Designing a minibinder against an ArsR family regulator

A lone tyrosine stands out among the many aliphatic side chains at this largely helical site on a bacterial ArsR family transcriptional regulator. All structures and outcomes here were computed, and real binding could differ.

Target: MNIEGLKTEIQQVSLILKSLSNPKRLTALCAMCEGEKSVGELEGIVGISQSALSQHLAKMREDNLVKTRRDAQTIYYSVSHPHVLDMIEYLSELCARNANSKAASPEA

Starting binder, 67 residues: SNMSAEERAEAIMEGLGENMVRLIEYASYWIADRYARKKGLSEEEKEELRAEIFLILLELLAEAEED

This is the structural model for those sequences.
Amino acid sequence: MNIEGLKTEIQQVSLILKSLSNPKRLTALCAMCEGEKSVGELEGIVGISQSALSQHLAKMREDNLVKTRRDAQTIYYSVSHPHVLDMIEYLSELCARNANSKAASPEA
Amino acid sequence: SNMSAEERAEAIMEGLGENMVRLIEYASYWIADRYARKKGLSEEEKEELRAEIFLILLELLAEAEED
Repeated sequence: MNIEGLKTEIQQVSLILKSLSNPKRLTALCAMCEGEKSVGELEGIVGISQSALSQHLAKMREDNLVKTRRDAQTIYYSVSHPHVLDMIEYLSELCARNANSKAASPEA
Repeated sequence: SNMSAEERAEAIMEGLGENMVRLIEYASYWIADRYARKKGLSEEEKEELRAEIFLILLELLAEAEED
């Protein structure tokens, strides 16, 4: 089976998963699922310095996971990739179910 | 050191945590399902593709943890 036609899609999905596996990026992405957020709002939610947060946001923007909107002196970030939202929703459901039924899971 | 693909996959899963492994599995089904519908793959061909995608994603994520 020739998977060459899937190489670009697999690489794009791997970039999404890499960001979701980084705790700071995951928290920022989860916050943005509720709606766009300013850098200041994200700094407070993620709990890291603004310079460190800006590096994470720049990487995710370069990977086409987030987009920006400028309103005067404020820059707002939001999720731009539909698969990111789908995967975050799935992860959120897994975390909630694991917290409630971890002891009953036979596959674990 | 010469680790088998299975040994390497197991080490990756331990380093990513349970939730990330399930997310990778979800992504592997999502990609395989879309491709199988486009190409008209049998269920056996689709599962073979899914398993291969799962391993590729595991390896790609393990390589990214270099920092």

Each variant was compared with the parent, the best design up to that point. Mutations always refer to the binder.

1. L41E changed a loop leucine that lay against target M1. Predicted affinity rose, and the variant became the parent. The glutamate had no stable partner, binder E45 left target M1, and binder L16 reached target L91. These shifts offered no clear explanation.

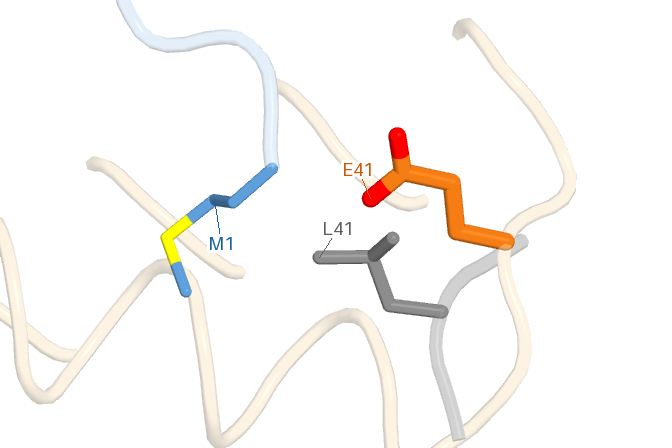
L41E beside target M1, with the old side chain gray, the new one orange and target residues blue. These views use one predicted model apiece and draw its polar contacts as dashes; some don't hold up in repeat predictions, and the text doesn't count them.

2. N19M replaced a helix 2 asparagine that touched target L94. Predicted affinity fell. The methionine reached target L91, L94 and C95, while binder L16 lost L91. The longer side chain may have crowded this patch despite suiting its nonpolar chemistry.

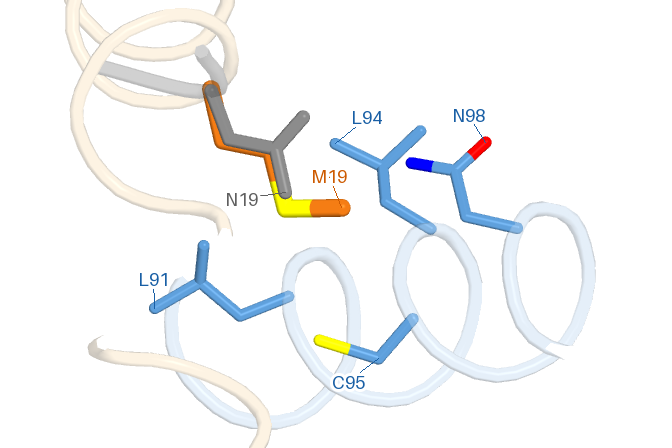
N19M with target L91, L94, C95 and N98.

3. A27M + I31M altered helix 2, where the alanine grazed target V13 and M87 and the isoleucine met L6, E9, I10 and V13. A large rise in predicted affinity made this the parent. Binder M27 settled against target V13, H83 and M87, while M31 kept its predecessor's partners except L6. Filling the space beside the alanine plausibly helped, though neither mutation was tested alone.

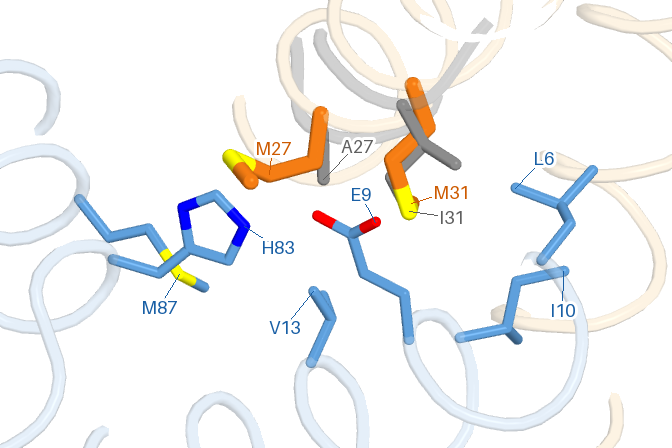
A27M + I31M with target L6, E9, I10, V13, H83 and M87.

4. Y26D exchanged the helix 2 tyrosine resting on target Y90. Predicted affinity fell sharply. The aspartate touched target L94 instead, and a new salt bridge from binder R34 to target D86 did not compensate. A small, charged group was probably a poor substitute for ring-to-ring packing.

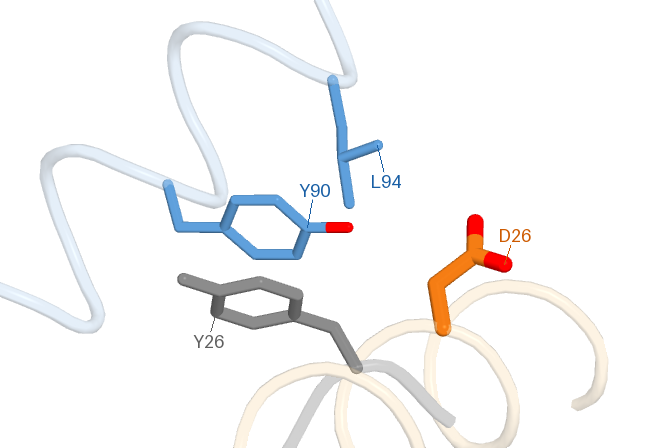
Y26D with target Y90 and L94.

5. Y35H + E41D changed a helix 2 tyrosine lying on target L6 and the partnerless loop glutamate. Predicted affinity held level, and the parent stayed. The histidine still met target L6 and the aspartate remained free, suggesting that a smaller ring could serve at 35.

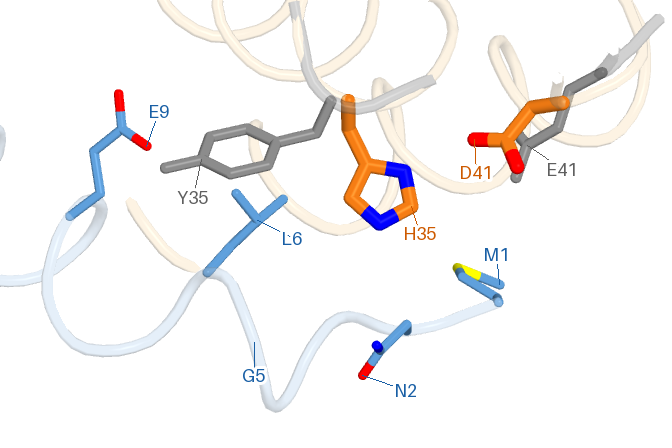
Y35H + E41D with target M1, N2, G5, L6 and E9.

6. E41M replaced the same unengaged glutamate. There was little change in predicted affinity, so the parent was retained. The methionine reached target M1, but touching this presumably mobile chain end seemed to be worth little in itself.

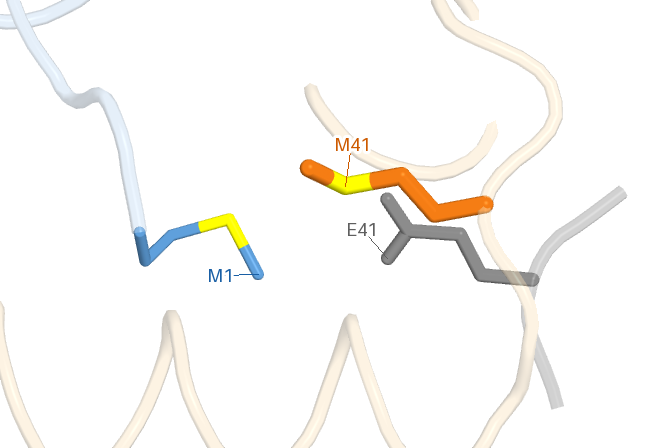
E41M beside target M1.

7. R22H + E41D swapped a helix 2 arginine that leaned on target L94, along with the free loop glutamate. Predicted affinity was about the same, and neither mutation was kept. The histidine only brushed target Y90 and L94, and the aspartate had no partner. The arginine's packing appeared dispensable.

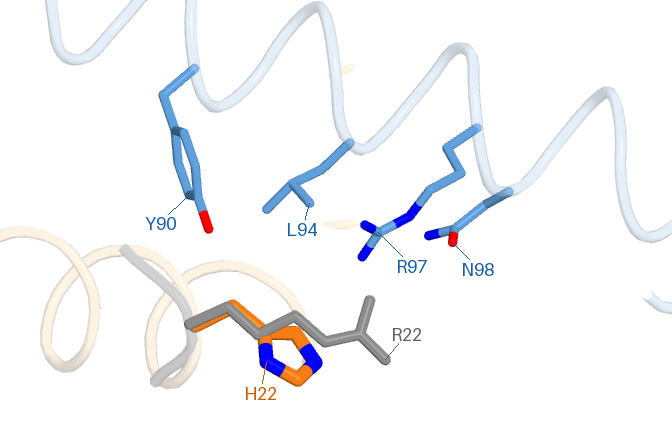
R22H with target Y90, L94, R97 and N98.

8. A9Q + I12V modified helix 1, where the alanine met target L26 and T27 and the isoleucine met L26, L91 and C95. Predicted affinity fell steeply, and the binder could not be placed reliably. Glutamine may have been too bulky, or valine too short to span the hydrophobic patch.

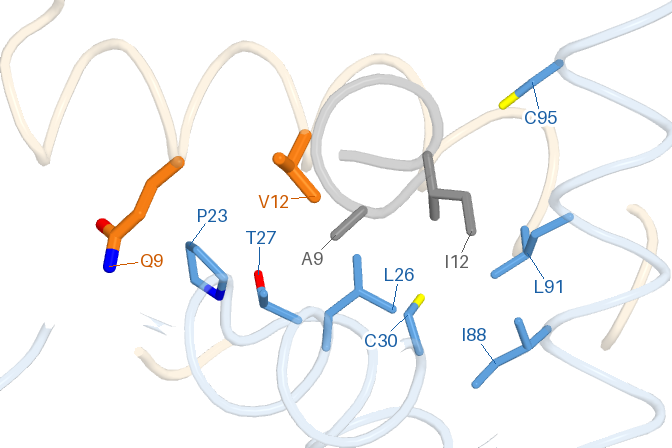
A9Q + I12V laid onto the parent's pose, with target L26, T27, L91 and C95 among the residues drawn.

9. M13P + I56S replaced a helix 1 methionine touching target S21, P23 and L26 and a helix 3 isoleucine touching I10. The pair lowered predicted affinity. The proline retained only target L26, and the serine still met I10. Proline could have distorted its helix, or serine could have covered the nonpolar partner poorly.

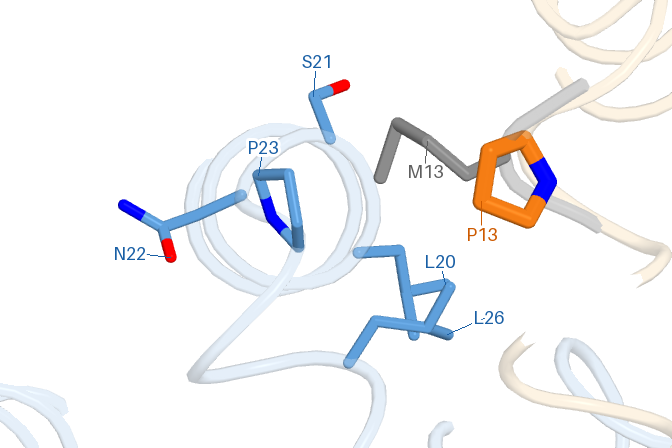
M13P with target L20, S21, N22, P23 and L26.

10. N19Q lengthened the asparagine next to target L94 by one methylene. Predicted affinity fell a long way, and no trustworthy pose emerged. Together with N19M, this suggested little tolerance for longer side chains here, though the size of the fall was unexplained.

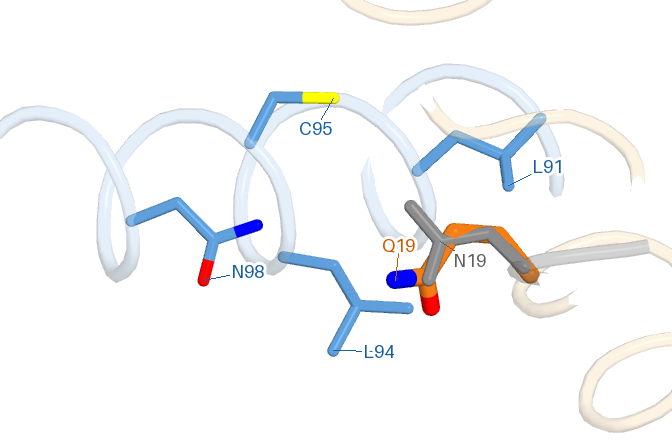
N19Q with target L91, L94, C95 and N98.

11. R8Y + L57A changed a helix 1 arginine on target C30 and a helix 3 leucine on target I10, V13 and S14. The result was a large fall in predicted affinity, with the binder's position uncertain. Alanine may have left a hydrophobic cavity, but the tyrosine could also have been responsible.

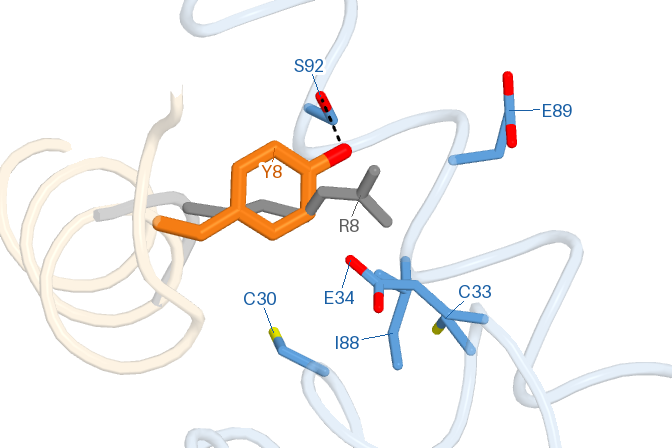
R8Y with target C30, C33, E34, I88, E89 and S92.

12. M13N + L61W replaced the methionine on target S21, P23 and L26 and a helix 3 leucine on L17 and K18. Predicted affinity hardly moved, leaving the parent in place. The asparagine only skimmed target P23 and L26, while the tryptophan kept L17 and hydrogen-bonded to S21. Either both were tolerated or a gain offset a loss.

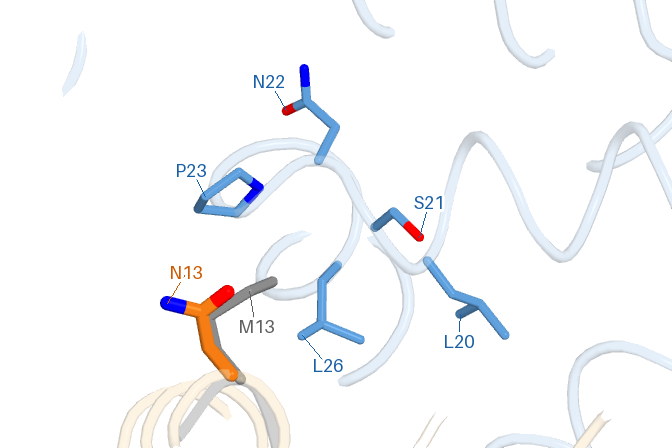
M13N with target L20, S21, N22, P23 and L26.

13. L57R substituted the leucine covering target I10, V13 and S14. Predicted affinity fell heavily, and the model found no dependable binding arrangement. Burying a charge against this mostly nonpolar surface was probably costly. Both variants that removed this leucine had now fared badly.

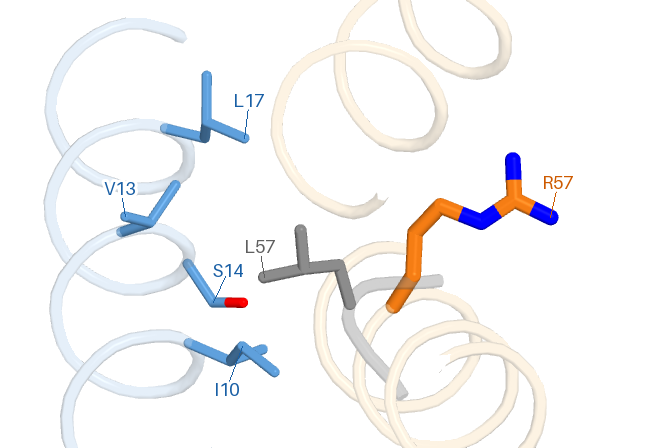
L57R with target I10, V13, S14 and L17.

14. A5P + L16K + L49V touched all three helices. The alanine had met target C30 and A31, leucine 16 had met S21 and L91, and leucine 49 had met L6. Predicted affinity rose, and all three were carried forward. The proline added target E34 and I45, the lysine hydrogen-bonded to the backbone of S21, and the valine shifted to M1 and I3. Proline often suits a helix's first turn, and lysine can satisfy an exposed carbonyl, but their contributions could not be separated.

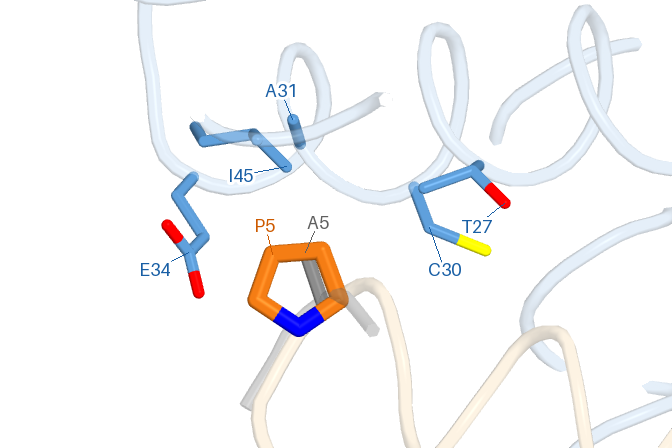
A5P with target T27, C30, A31, E34 and I45.

15. M13F + E45Q changed the methionine on target S21, P23 and L26 and a helix 3 glutamate on M1. Predicted affinity fell. The phenylalanine kept only target P23, and the glutamine had no lasting partner. A rigid ring may have fitted poorly, although the glutamine's share was unknown.

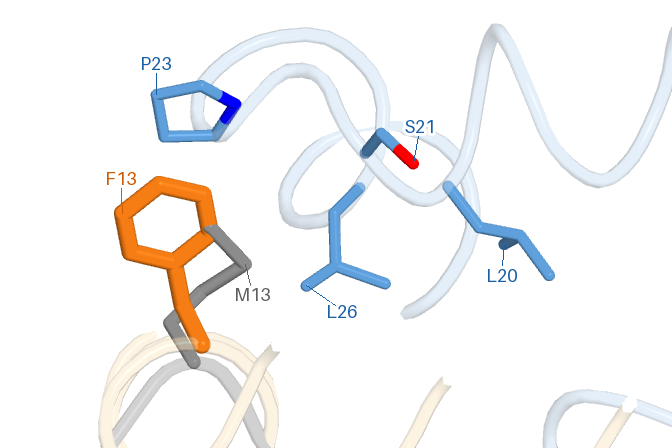
M13F with target L20, S21, P23 and L26.

16. L23F + M31F + E48K altered two helix 2 residues, a leucine on target L17, M87, Y90 and L91 and a methionine on E9 and I10, plus a helix 3 glutamate grazing M1. The fall in predicted affinity was large. Binder F23 gained target I16 but lost Y90 and L91, F31 added L6 and V13, and K48 had no steady partner. The rings may have been too bulky, since binder M27 also lost target M87 and K16 lost its hydrogen bond.

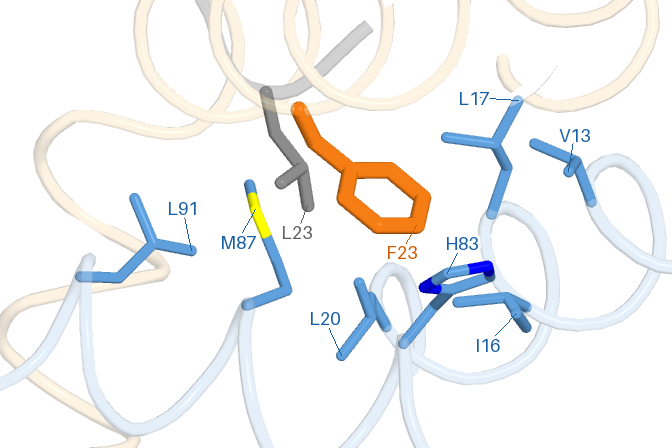
L23F with target V13, I16, L17, L20, H83, M87 and L91.

17. E41L + E52K replaced the free loop glutamate and a helix 3 glutamate touching target I3. Predicted affinity rose, and both were kept. The leucine barely reached target M1, whereas the lysine lay against it and hydrogen-bonded to its backbone. Since leucine at 41 had earlier done worse than glutamate, the lysine was the likelier contributor, though it was never tested alone.

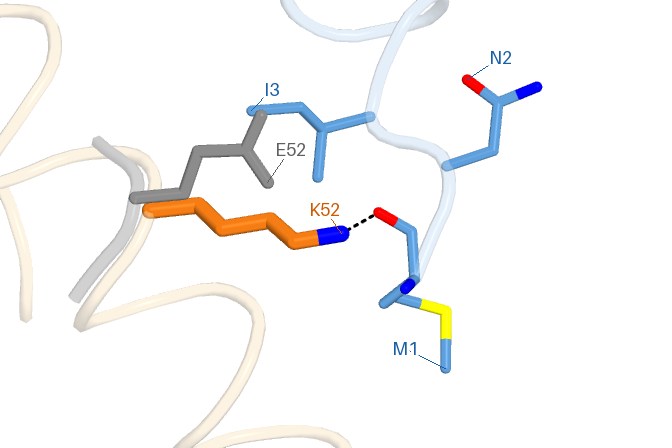
E52K with target M1, N2 and I3.

Variant 17 was the best overall, with a confidently modelled interface and predicted affinity far above the start. It carried A5P + L16K + A27M + I31M + L49V + E52K, with position 41 back to leucine.

Final binder: SNMSPEERAEAIMEGKGENMVRLIEYMSYWMADRYARKKGLSEEEKEEVRAKIFLILLELLAEAEED

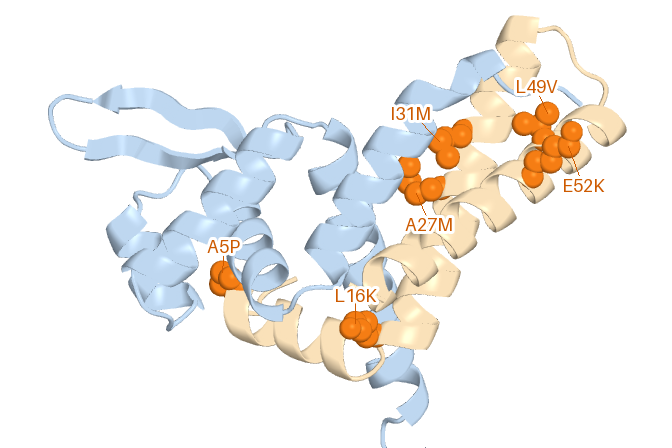
The final complex, with the target pale blue, the binder pale orange and side chains that differ from the start as orange spheres.

For this target, the predictions favor closely fitted hydrophobic packing. The clearest preferences are binder Y26 against target Y90, L57 against target I10 and V13, and a short asparagine at binder 19. Evidence from combined mutations also supports leucine at binder 23, methionines at 27 and 31, and a small A9 with an aliphatic I12 over target L26. Toward the edges, the favored combinations include proline at binder 5, valine at 49, and lysines at 16 and 52 that reach the target backbone. Binder positions 22, 35 and 41 appear more forgiving. The predictions argue against charge at 26 or 57, longer side chains at 19 and, less certainly, phenylalanine at 23 or 31 and proline or phenylalanine at 13.